# Mutating an antibody Fv against a DUF982 protein

The target is a DUF982 domain-containing protein from Phyllobacteriaceae: MNRGYFSPPVTVALLIDRVGVYRNVLSAEEAARLLVGYWPKKGRAKRFAAMRACLEVGEGRADAKVARAAFIAAVHEAEIYVKD

The starting Fv, numbered sequentially along its heavy (H:) and light (L:) chains, is: VH: EVQLVESGPALVKPTQTLTLTCSFSGFSLSTSGIGVSWIRQPPGKALEWLALIYYSSGEDYITYSSSLKTRLTISKDTSKSQVVLTMTNMDPVDTATYYCARTQSPFFLLRIGFDLWGRGTLVTVSS VL: QPVLTQPPSASGTPGQRVTISCSGSSSDFGFAYVSWYQQVPGTAPKLLIYGNNKRPSGVPDRFSGSKSATSASLAISGLQSEDEADYYCAALDVDDSPTYVFGGGTKLTVL

The two are predicted to dock like this:
Amino acid sequence: MNRGYFSPPVTVALLIDRVGVYRNVLSAEEAARLLVGYWPKKGRAKRFAAMRACLEVGEGRADAKVARAAFIAAVHEAEIYVKD
Amino acid sequence: EVQLVESGPALVKPTQTLTLTCSFSGFSLSTSGIGVSWIRQPPGKALEWLALIYYSSGEDYITYSSSLKTRLTISKDTSKSQVVLTMTNMDPVDTATYYCARTQSPFFLLRIGFDLWGRGTLVTVSS
Amino acid sequence: QPVLTQPPSASGTPGQRVTISCSGSSSDFGFAYVSWYQQVPGTAPKLLIYGNNKRPSGVPDRFSGSKSATSASLAISGLQSEDEADYYCAALDVDDSPTYVFGGGTKLTVL
């Protein structure tokens, strides 16, 4: 299994249960965990594209850079704050 | 040699709490990407997913059927190779065969499938 | 909650190709990954297809899966008498918390 390490990591500020939660996302695997288990209800199209990109990285069909870009797009769609 | 076996009471009275144990061998719930679910099937009816406990990257993830989540608790004992389901306030409509099943999803639930099933245990809820 | 709709029954004769459909009620079904299970009466279900179209080891290639934006299909070519069983589709719903949903099942009769 390919974890798909991000270079550099993606730092996001999430609101979970009305609490601001800082996440330093190091890989496509960690991005998938947030996209599947902890994502806000808004912003469906980019969310699903990012989930697919993460899966393709894990299965060795895509570079981690592809999942990183898709994850950032999903974060913007969901109006989540991103630091670079 | 890779297997799961369900155990628990065959008969439960209405309002009682059901406790089911899934004993497994040949794999570990400390391996990233492995989970166990409970699925039930009332006699002659469709499969209904109940709960999942899934291990990934140093953390367990637990999720429940939306309609039953207030009645369900899933937990594991890695040292005993067991997963336990409790279901409160049993009712005759909960009469079903209860299965535990392994999932292997190499990338956090994205291609979830239940690749190994126990034989199931019938639980009858009757006064 | 998404509902996965299957025809309650299907039939075919030995050697024919049979398809079983699975329709999702959610507009997000196009992004779902579907799995298929065979259940011979009196036994536990068995995984036939995962990830829309992947066969686990040991499943014959006469079983195949496909997926569109609105439906998934299980196809059984070269139908055999032992294929008589119940067939279930299933998918992960990723709303607030991920939950797994089974279709209502299709009873396949081999004539």

All structures and binding effects here are predictions from modelled interfaces, not measurements.

## The contacts around target E29, R33 and R44

In round 1, H:E59R/H:L109F/L:D95W appears to impair predicted binding. H:E59 forms a salt bridge with target R33, whereas arginine loses it and sits near the positive charge of target R23. L:W95 likewise trades a salt bridge with target R44 for packing against target K41 and R44. H:F109 rests on target V36, as the leucine does. Removing acidic partners from these basic patches is a plausible cost, though the mutations are not tested separately.

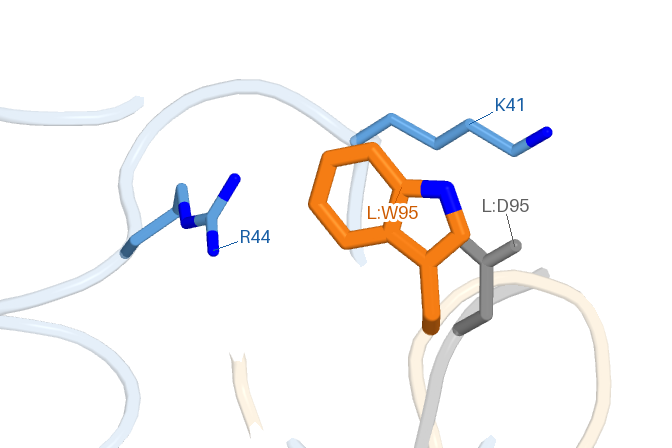
L:D95W beside target K41 and R44, with the old side chain gray, the new one orange and the target's residues blue. The close-ups each come from a single predicted structure, whose polar contacts are dashed; the discussion ignores those that don't recur across predictions.

Round 2 tries H:S56R/H:R111G/L:Y33L. Versus the best design so far, still the starting Fv, it is predicted to bind worse. H:R56 gains a salt bridge with target E29 but gives up serine's hydrogen bonds to target E29 and R33. Glycine at H:111 removes a salt bridge with target E59, and both H:G111 and L:L33 only graze target L55, which their predecessors pack against. Poorer coverage of this hydrophobic residue may contribute.

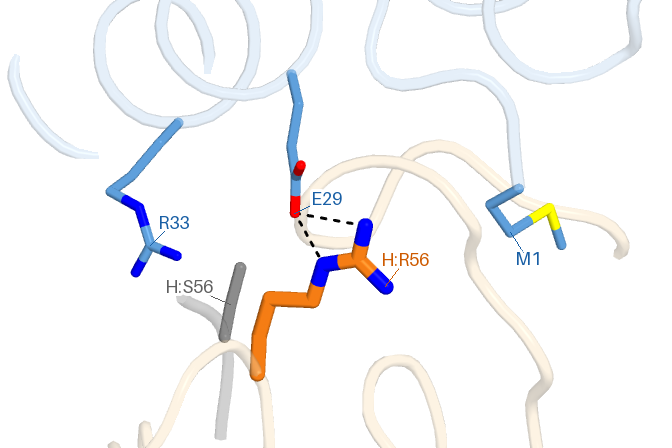
H:S56R with target M1, E29 and R33.

With H:S57G/H:F108L in round 3, predicted binding weakens. H:S57 hydrogen-bonds to target R3 and E29, while glycine offers only a backbone bond to the latter. H:F108 lies across target A32, R33 and V36, of which leucine reaches just V36. Nearby, H:L110 slips away from target V36 and L55. The loosening extends beyond the mutated positions, and either mutation could be responsible.

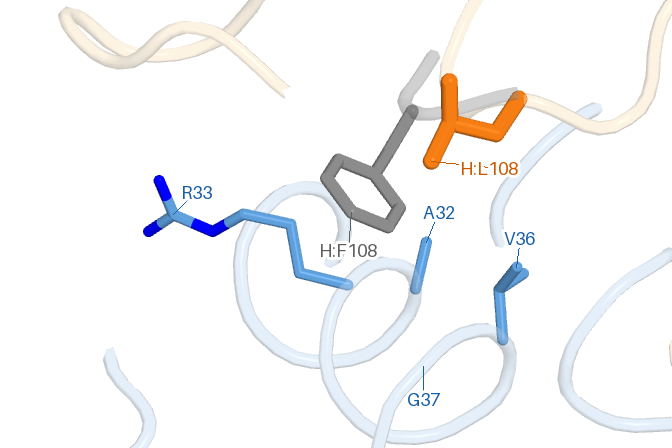
H:F108L beside target A32, R33, V36 and G37.

In round 4, H:S56R/L:V94P/L:D96I appears to impair modelled binding severely. The variant cannot be placed reliably on the target, so only the old contacts offer clues. L:V94 nestles against target R47, F48 and M51 and makes a backbone hydrogen bond to that arginine, while L:D96 just brushes target K41. Proline restricts the backbone and lacks an amide hydrogen, so it may distort this stretch of CDR-L3.

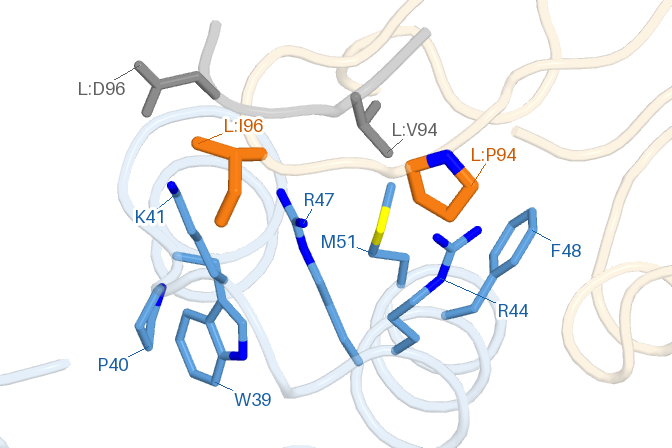
L:V94P/L:D96I with nearby target residues, including K41, R44, R47, F48 and M51.

Round 5 brings H:S56Y/H:F108V, which is predicted to bind far worse than the best design so far. A bulky ring replaces the small serine that bonds to target E29, and a short, branched side chain replaces the phenylalanine on target A32, R33 and V36. Crowding in CDR-H2 or a change in the shape of CDR-H3 is possible, but the modelled complex is too uncertain to show either.

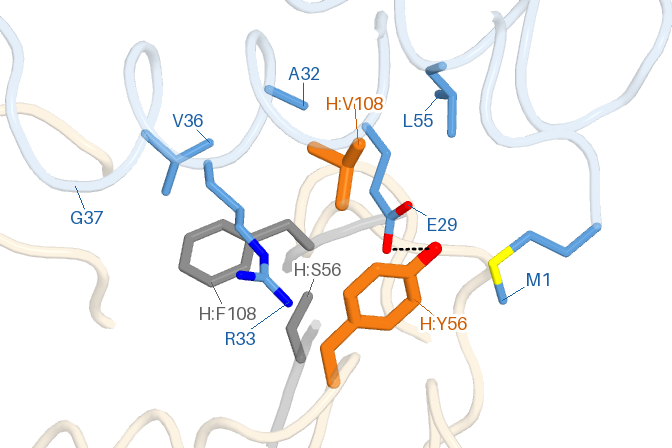
H:S56Y/H:F108V with nearby target residues, including E29, A32, R33 and V36.

## The helix bearing target L55 and E59

With H:R111E/L:Y33F in round 6, predicted binding improves, and both mutations are carried forward. L:F33 loses the hydroxyl, stays on target L55 and adds packing against target R52. H:E111 also stays on target L55, but replaces a salt bridge to target E59 with a nearby like charge.

That looks unfavorable until the neighbors are considered. The old arginine sits close to positive target R61, and once it is gone, L:K54 takes over the bridge to target E59. The gain may come from this rearrangement of charges, from the added packing, or from both.

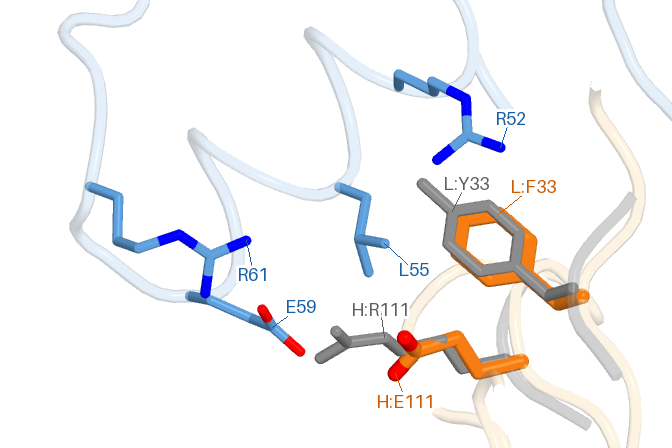
H:R111E/L:Y33F beside target R52, L55, E59 and R61.

## The heavy-chain loops and the surface around target V36

In round 7, H:Y61K/H:F108L/L:D95N appears to impair predicted binding greatly. In the best design so far, H:Y61 lies against target G37 and Y38 and hydrogen-bonds to the glycine's backbone. Flexible, charged lysine is probably a poor substitute for that flat ring. H:F108 also loses its ring, while L:D95 only skims target K41 and R47 at this stage. No dependable bound structure emerges to show what the new residues do.

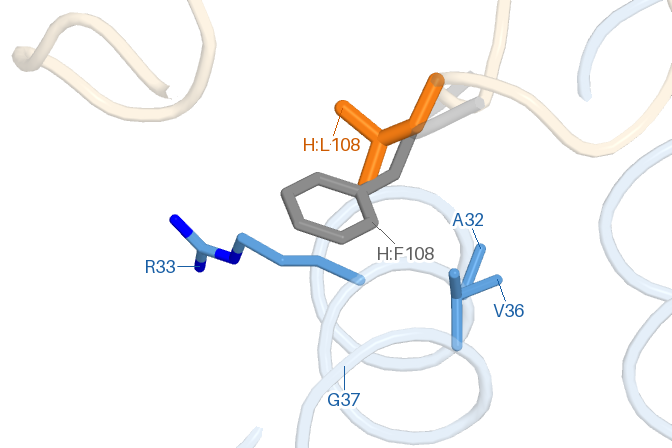
H:F108L with target A32, R33, V36 and G37.

Round 8 tests H:Y61P/H:P106I. Versus the best design so far, it is expected to bind far worse. H:P61 makes no lasting contact, abandoning target G37 and Y38. At H:106, proline rests on target M1, whereas isoleucine lies on target L55, G58 and E59. The rest of CDR-H3 rearranges too: H:L109 picks up target M51 and L55, H:F108 and H:L110 leave target V36, and H:L110 also leaves target M51. Adding one proline and removing another may reshape both loops.

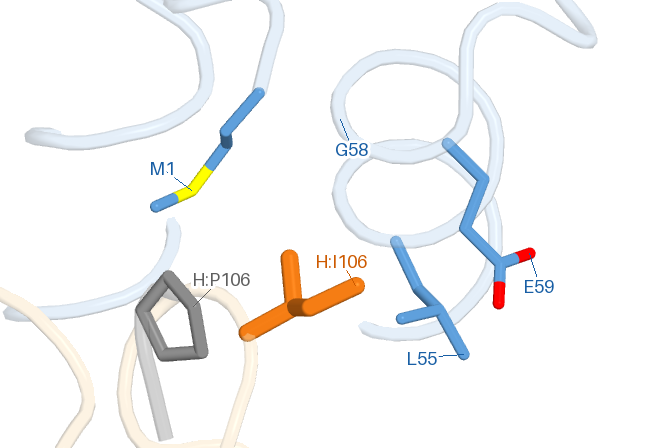
H:P106I beside target M1, L55, G58 and E59.

With H:F107L/H:L110F in round 9, predicted binding weakens sharply. H:F107 occupies a site formed by target M1, R3, A28, E29, A32, C54 and G58, and H:L110 meets target V36, M51 and L55. The variant's position on the target is unresolved. Because the swap leaves the loop's composition unchanged, it suggests that the shape at each position matters beyond overall hydrophobicity.

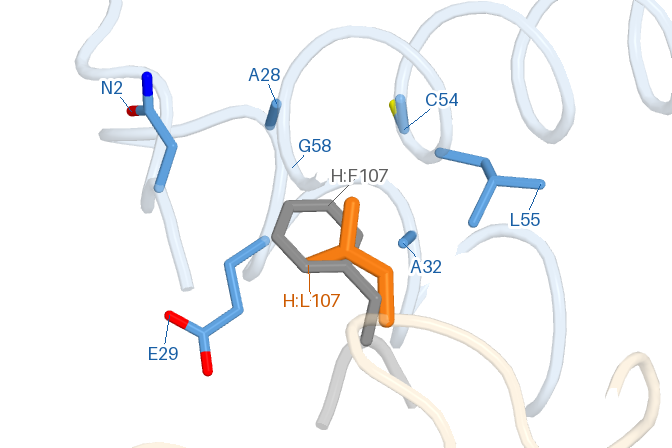
H:F107L with nearby target residues, including A28, E29, A32, C54 and G58.

In round 10, H:S57Y/H:F108G/L:F33Q appears to improve modelled binding, and all three mutations are kept. H:Y57 exchanges serine's hydrogen bond to target E29 for packing against target R3 and E29. H:G108 makes only glancing contact where the ring lay, as does L:Q33 at target L55.

Meanwhile, H:S56 gains a hydrogen bond to target E29 and packing against target R33, and H:E59 gains a salt bridge with target R23. Some packing is lost at H:E59, H:F107 and H:L110. A better-seated CDR-H2 may outweigh those losses. No single mutation can take the credit, but the ring at H:108 is dispensable in this combination.

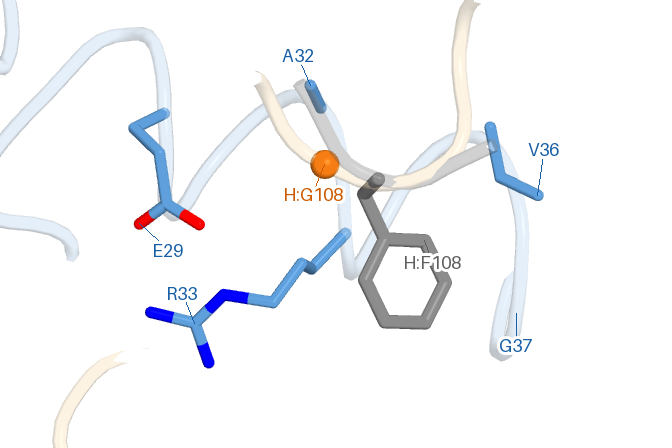
H:F108G beside target E29, A32, R33, V36 and G37.

## The site between target A28 and G58, and the light-chain loops

Round 11 introduces H:F107Y/L:D95G, which is predicted to bind worse than the best design so far. Tyrosine keeps the packing of H:F107 and adds hydrogen bonds to the backbone of target N2, R3 and E29. L:G95 loses the salt bridge that aspartate now makes with target R44, forming a backbone hydrogen bond to target R47 instead. The new bonds may not repay the lost charge pair or the cost of stripping water from a hydroxyl.

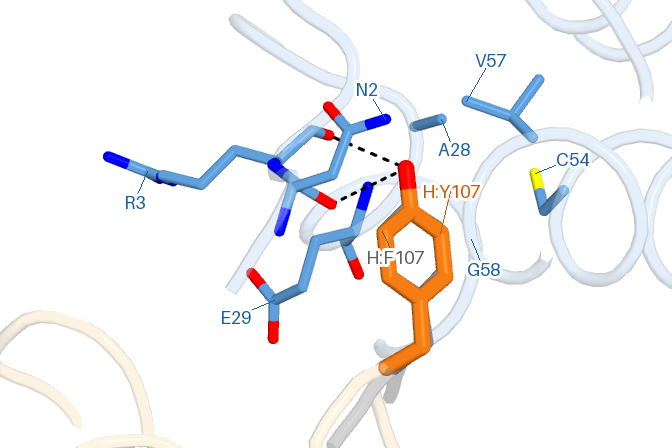
H:F107Y with nearby target residues, including N2, R3, A28, E29 and C54.

With H:F107L/L:P98Q in round 12, computed binding weakens greatly. Leucine leaves target R3, A28, E29 and C54 and lies against target M1, L55 and G58, apparently failing to fill the ring's site. L:Q98 replaces proline's packing on target V36 with a hydrogen bond to that residue's backbone. Elsewhere, L:D28 loses its salt bridge with target R44 and L:V94 its packing on target R47, so the disturbance spans both chains.

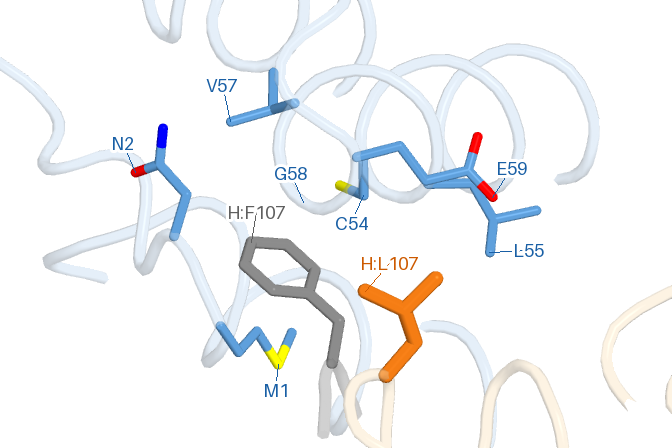
H:F107L with nearby target residues, including M1, C54, L55 and G58.

In round 13, H:F107K/L:F31I/L:D95H appears to impair predicted binding severely, and no trustworthy bound arrangement is found. Lysine brings a charge to the largely nonpolar site by target A28, C54 and G58. L:F31I removes a ring from target F48, M51 and R52, and L:D95H removes an acidic partner of target R44. Any of these could be costly.

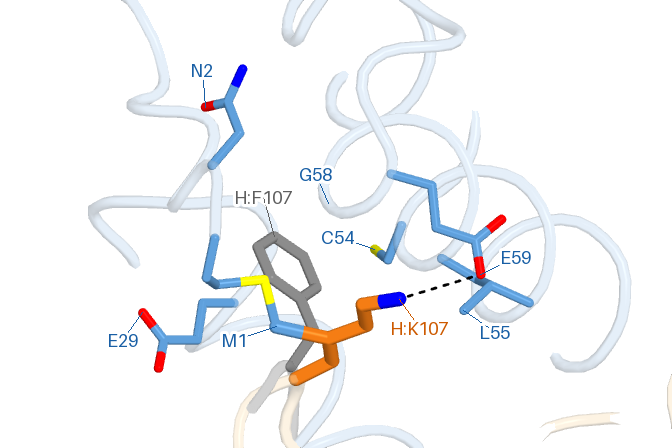
H:F107K with nearby target residues, including E29, C54, L55, G58 and E59.

## Target G37, Y38 and the neighboring helices

Round 14 tries H:Y61F/H:G113S. Versus the best design so far, it is predicted to bind better, and both mutations are retained. H:F61 stays against target G37 and Y38 without tyrosine's hydrogen bond, suggesting that the ring is the useful part. Neither glycine nor serine at H:113 touches the target consistently, although H:L109 gains packing on target R33. Serine might influence the loop indirectly, but the contacts do not clearly explain the gain.

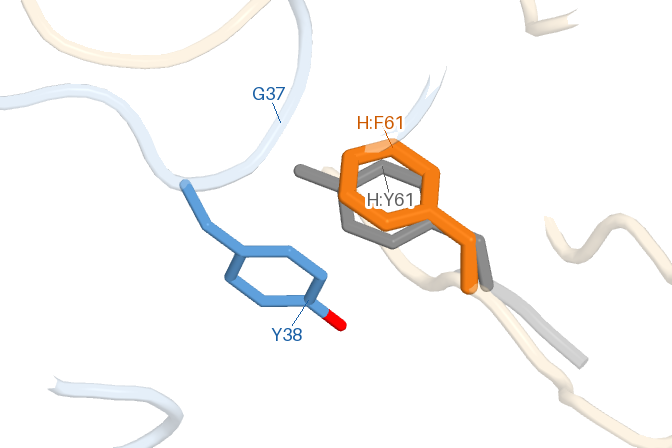
H:Y61F beside target G37 and Y38.

With H:Y54H/H:D60T/H:L110E in round 15, predicted binding weakens sharply, leaving no reliable model of the complex. H:Y54 only brushes target E29 and R33, and H:D60 scarcely reaches target Y38. H:L110, however, sits among target A32, M51, C54 and L55. Burying a carboxylate in such nonpolar surroundings is expensive, which makes H:L110E the likeliest cause, though it is not tested alone.

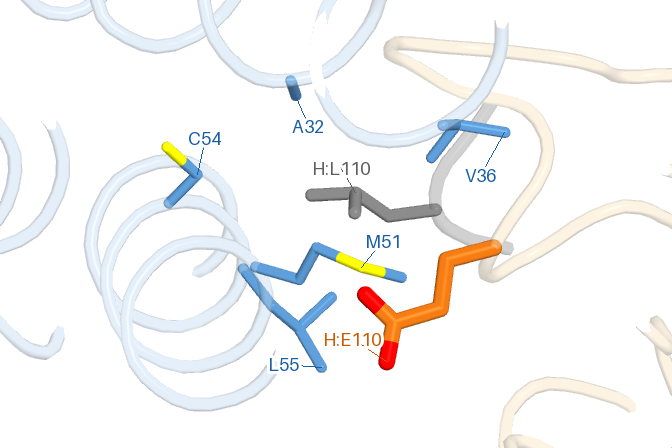
H:L110E laid onto the earlier design's pose, with target A32, V36, M51, C54 and L55.

In round 16, L:D28E/L:L92W appears to impair modelled binding. Glutamate keeps the charge of L:D28 and its contact with target F48, yet loses the salt bridge to target R44. L:W92 presses on target V36, which leucine hardly reaches, while L:Q33 loses packing on target L55. Other contacts form without rescuing the result. An extra methylene may be enough to misplace the charge, or tryptophan may shift the light-chain loops.

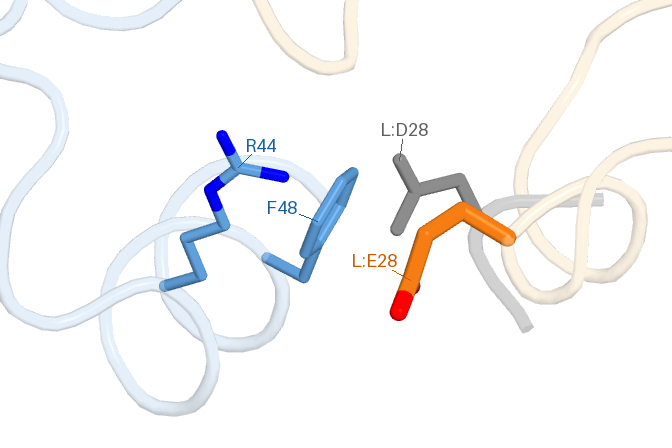
L:D28E beside target R44 and F48.

## The surface around target R3 and E29

Round 17 tests H:Y57E/H:F107M, which is predicted to bind about as well as the best design so far and is not adopted. H:E57 loses tyrosine's packing on target E29 but stays against target R3 and forms a salt bridge with it. H:M107 gives up target M1 and R3 while keeping target A28, E29, C54 and G58. Flexible, unbranched methionine seems to follow the ring's site better than leucine, although opposing effects of the two mutations could also cancel.

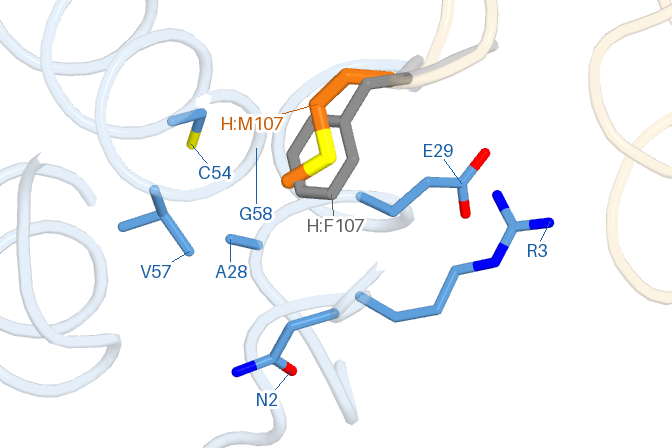
H:F107M with nearby target residues, including R3, A28, E29, C54 and G58.

With H:Y57W/H:F107L/H:G108H in round 18, predicted binding weakens greatly. H:W57 retains target R3 and E29 and extends to target R33. H:H108 packs against target E29 and R33, where glycine makes little contact, and H:L109 loses its hold on that arginine. Leucine at H:107 again leaves target A28, E29 and C54 for the surface around target L55. This repeated shift suggests a poor fit, though crowding from the new rings may contribute.

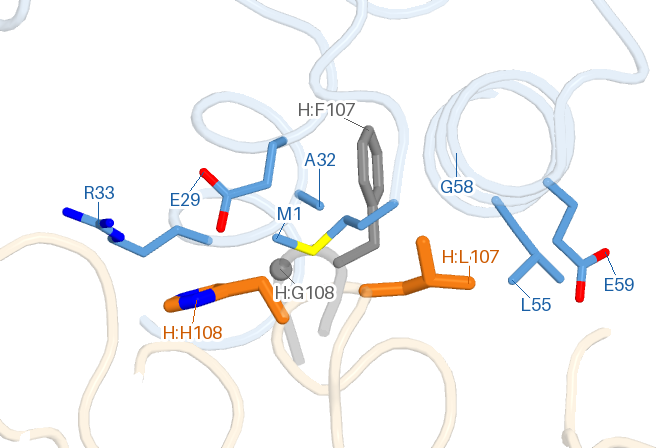
H:F107L/H:G108H with nearby target residues, including M1, E29, R33, L55 and G58.

## The whole interface

The best design overall comes from round 14 and is predicted to bind far better than the start, with a confidently modelled interface. It carries H:S57Y/H:Y61F/H:F108G/H:R111E/H:G113S/L:Y33Q.

Its sequence is: VH: EVQLVESGPALVKPTQTLTLTCSFSGFSLSTSGIGVSWIRQPPGKALEWLALIYYSYGEDFITYSSSLKTRLTISKDTSKSQVVLTMTNMDPVDTATYYCARTQSPFGLLEISFDLWGRGTLVTVSS VL: QPVLTQPPSASGTPGQRVTISCSGSSSDFGFAQVSWYQQVPGTAPKLLIYGNNKRPSGVPDRFSGSKSATSASLAISGLQSEDEADYYCAALDVDDSPTYVFGGGTKLTVL

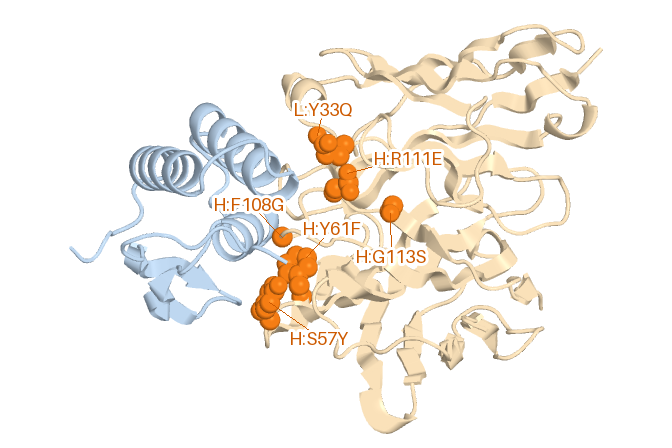
The final complex, with the target pale blue, the binder pale orange and the side chains that differ from the start as orange spheres.

Since every round combines mutations, preferences at single positions remain inferences. The predictions favor a hydrophobic CDR-H3 core, with phenylalanine at H:107 against target A28, E29, C54 and G58, and leucine at H:110 against target A32, M51, C54 and L55. Methionine may also serve at H:107, and H:108 can be as small as glycine alongside H:Y57.

Around that core, they favor a small hydrogen-bonding residue at H:56 for target E29, tyrosine or perhaps glutamate at H:57 for target R3, and an aromatic ring at H:61 for target G37 and Y38. Nonpolar L:F31 and L:V94 cover the helix around target M51. Charges complete the interface, with H:E59 facing target R23 and R33, L:D28 and L:D95 facing target R44, L:D96 facing target K41, and L:K54 facing target E59.

The predictions argue against leucine at H:107, charges at H:107 or H:110, bulky residues at H:56, proline at H:61 or L:94, and trading the salt bridges to target R33 and R44 for extra packing or hydrogen bonds.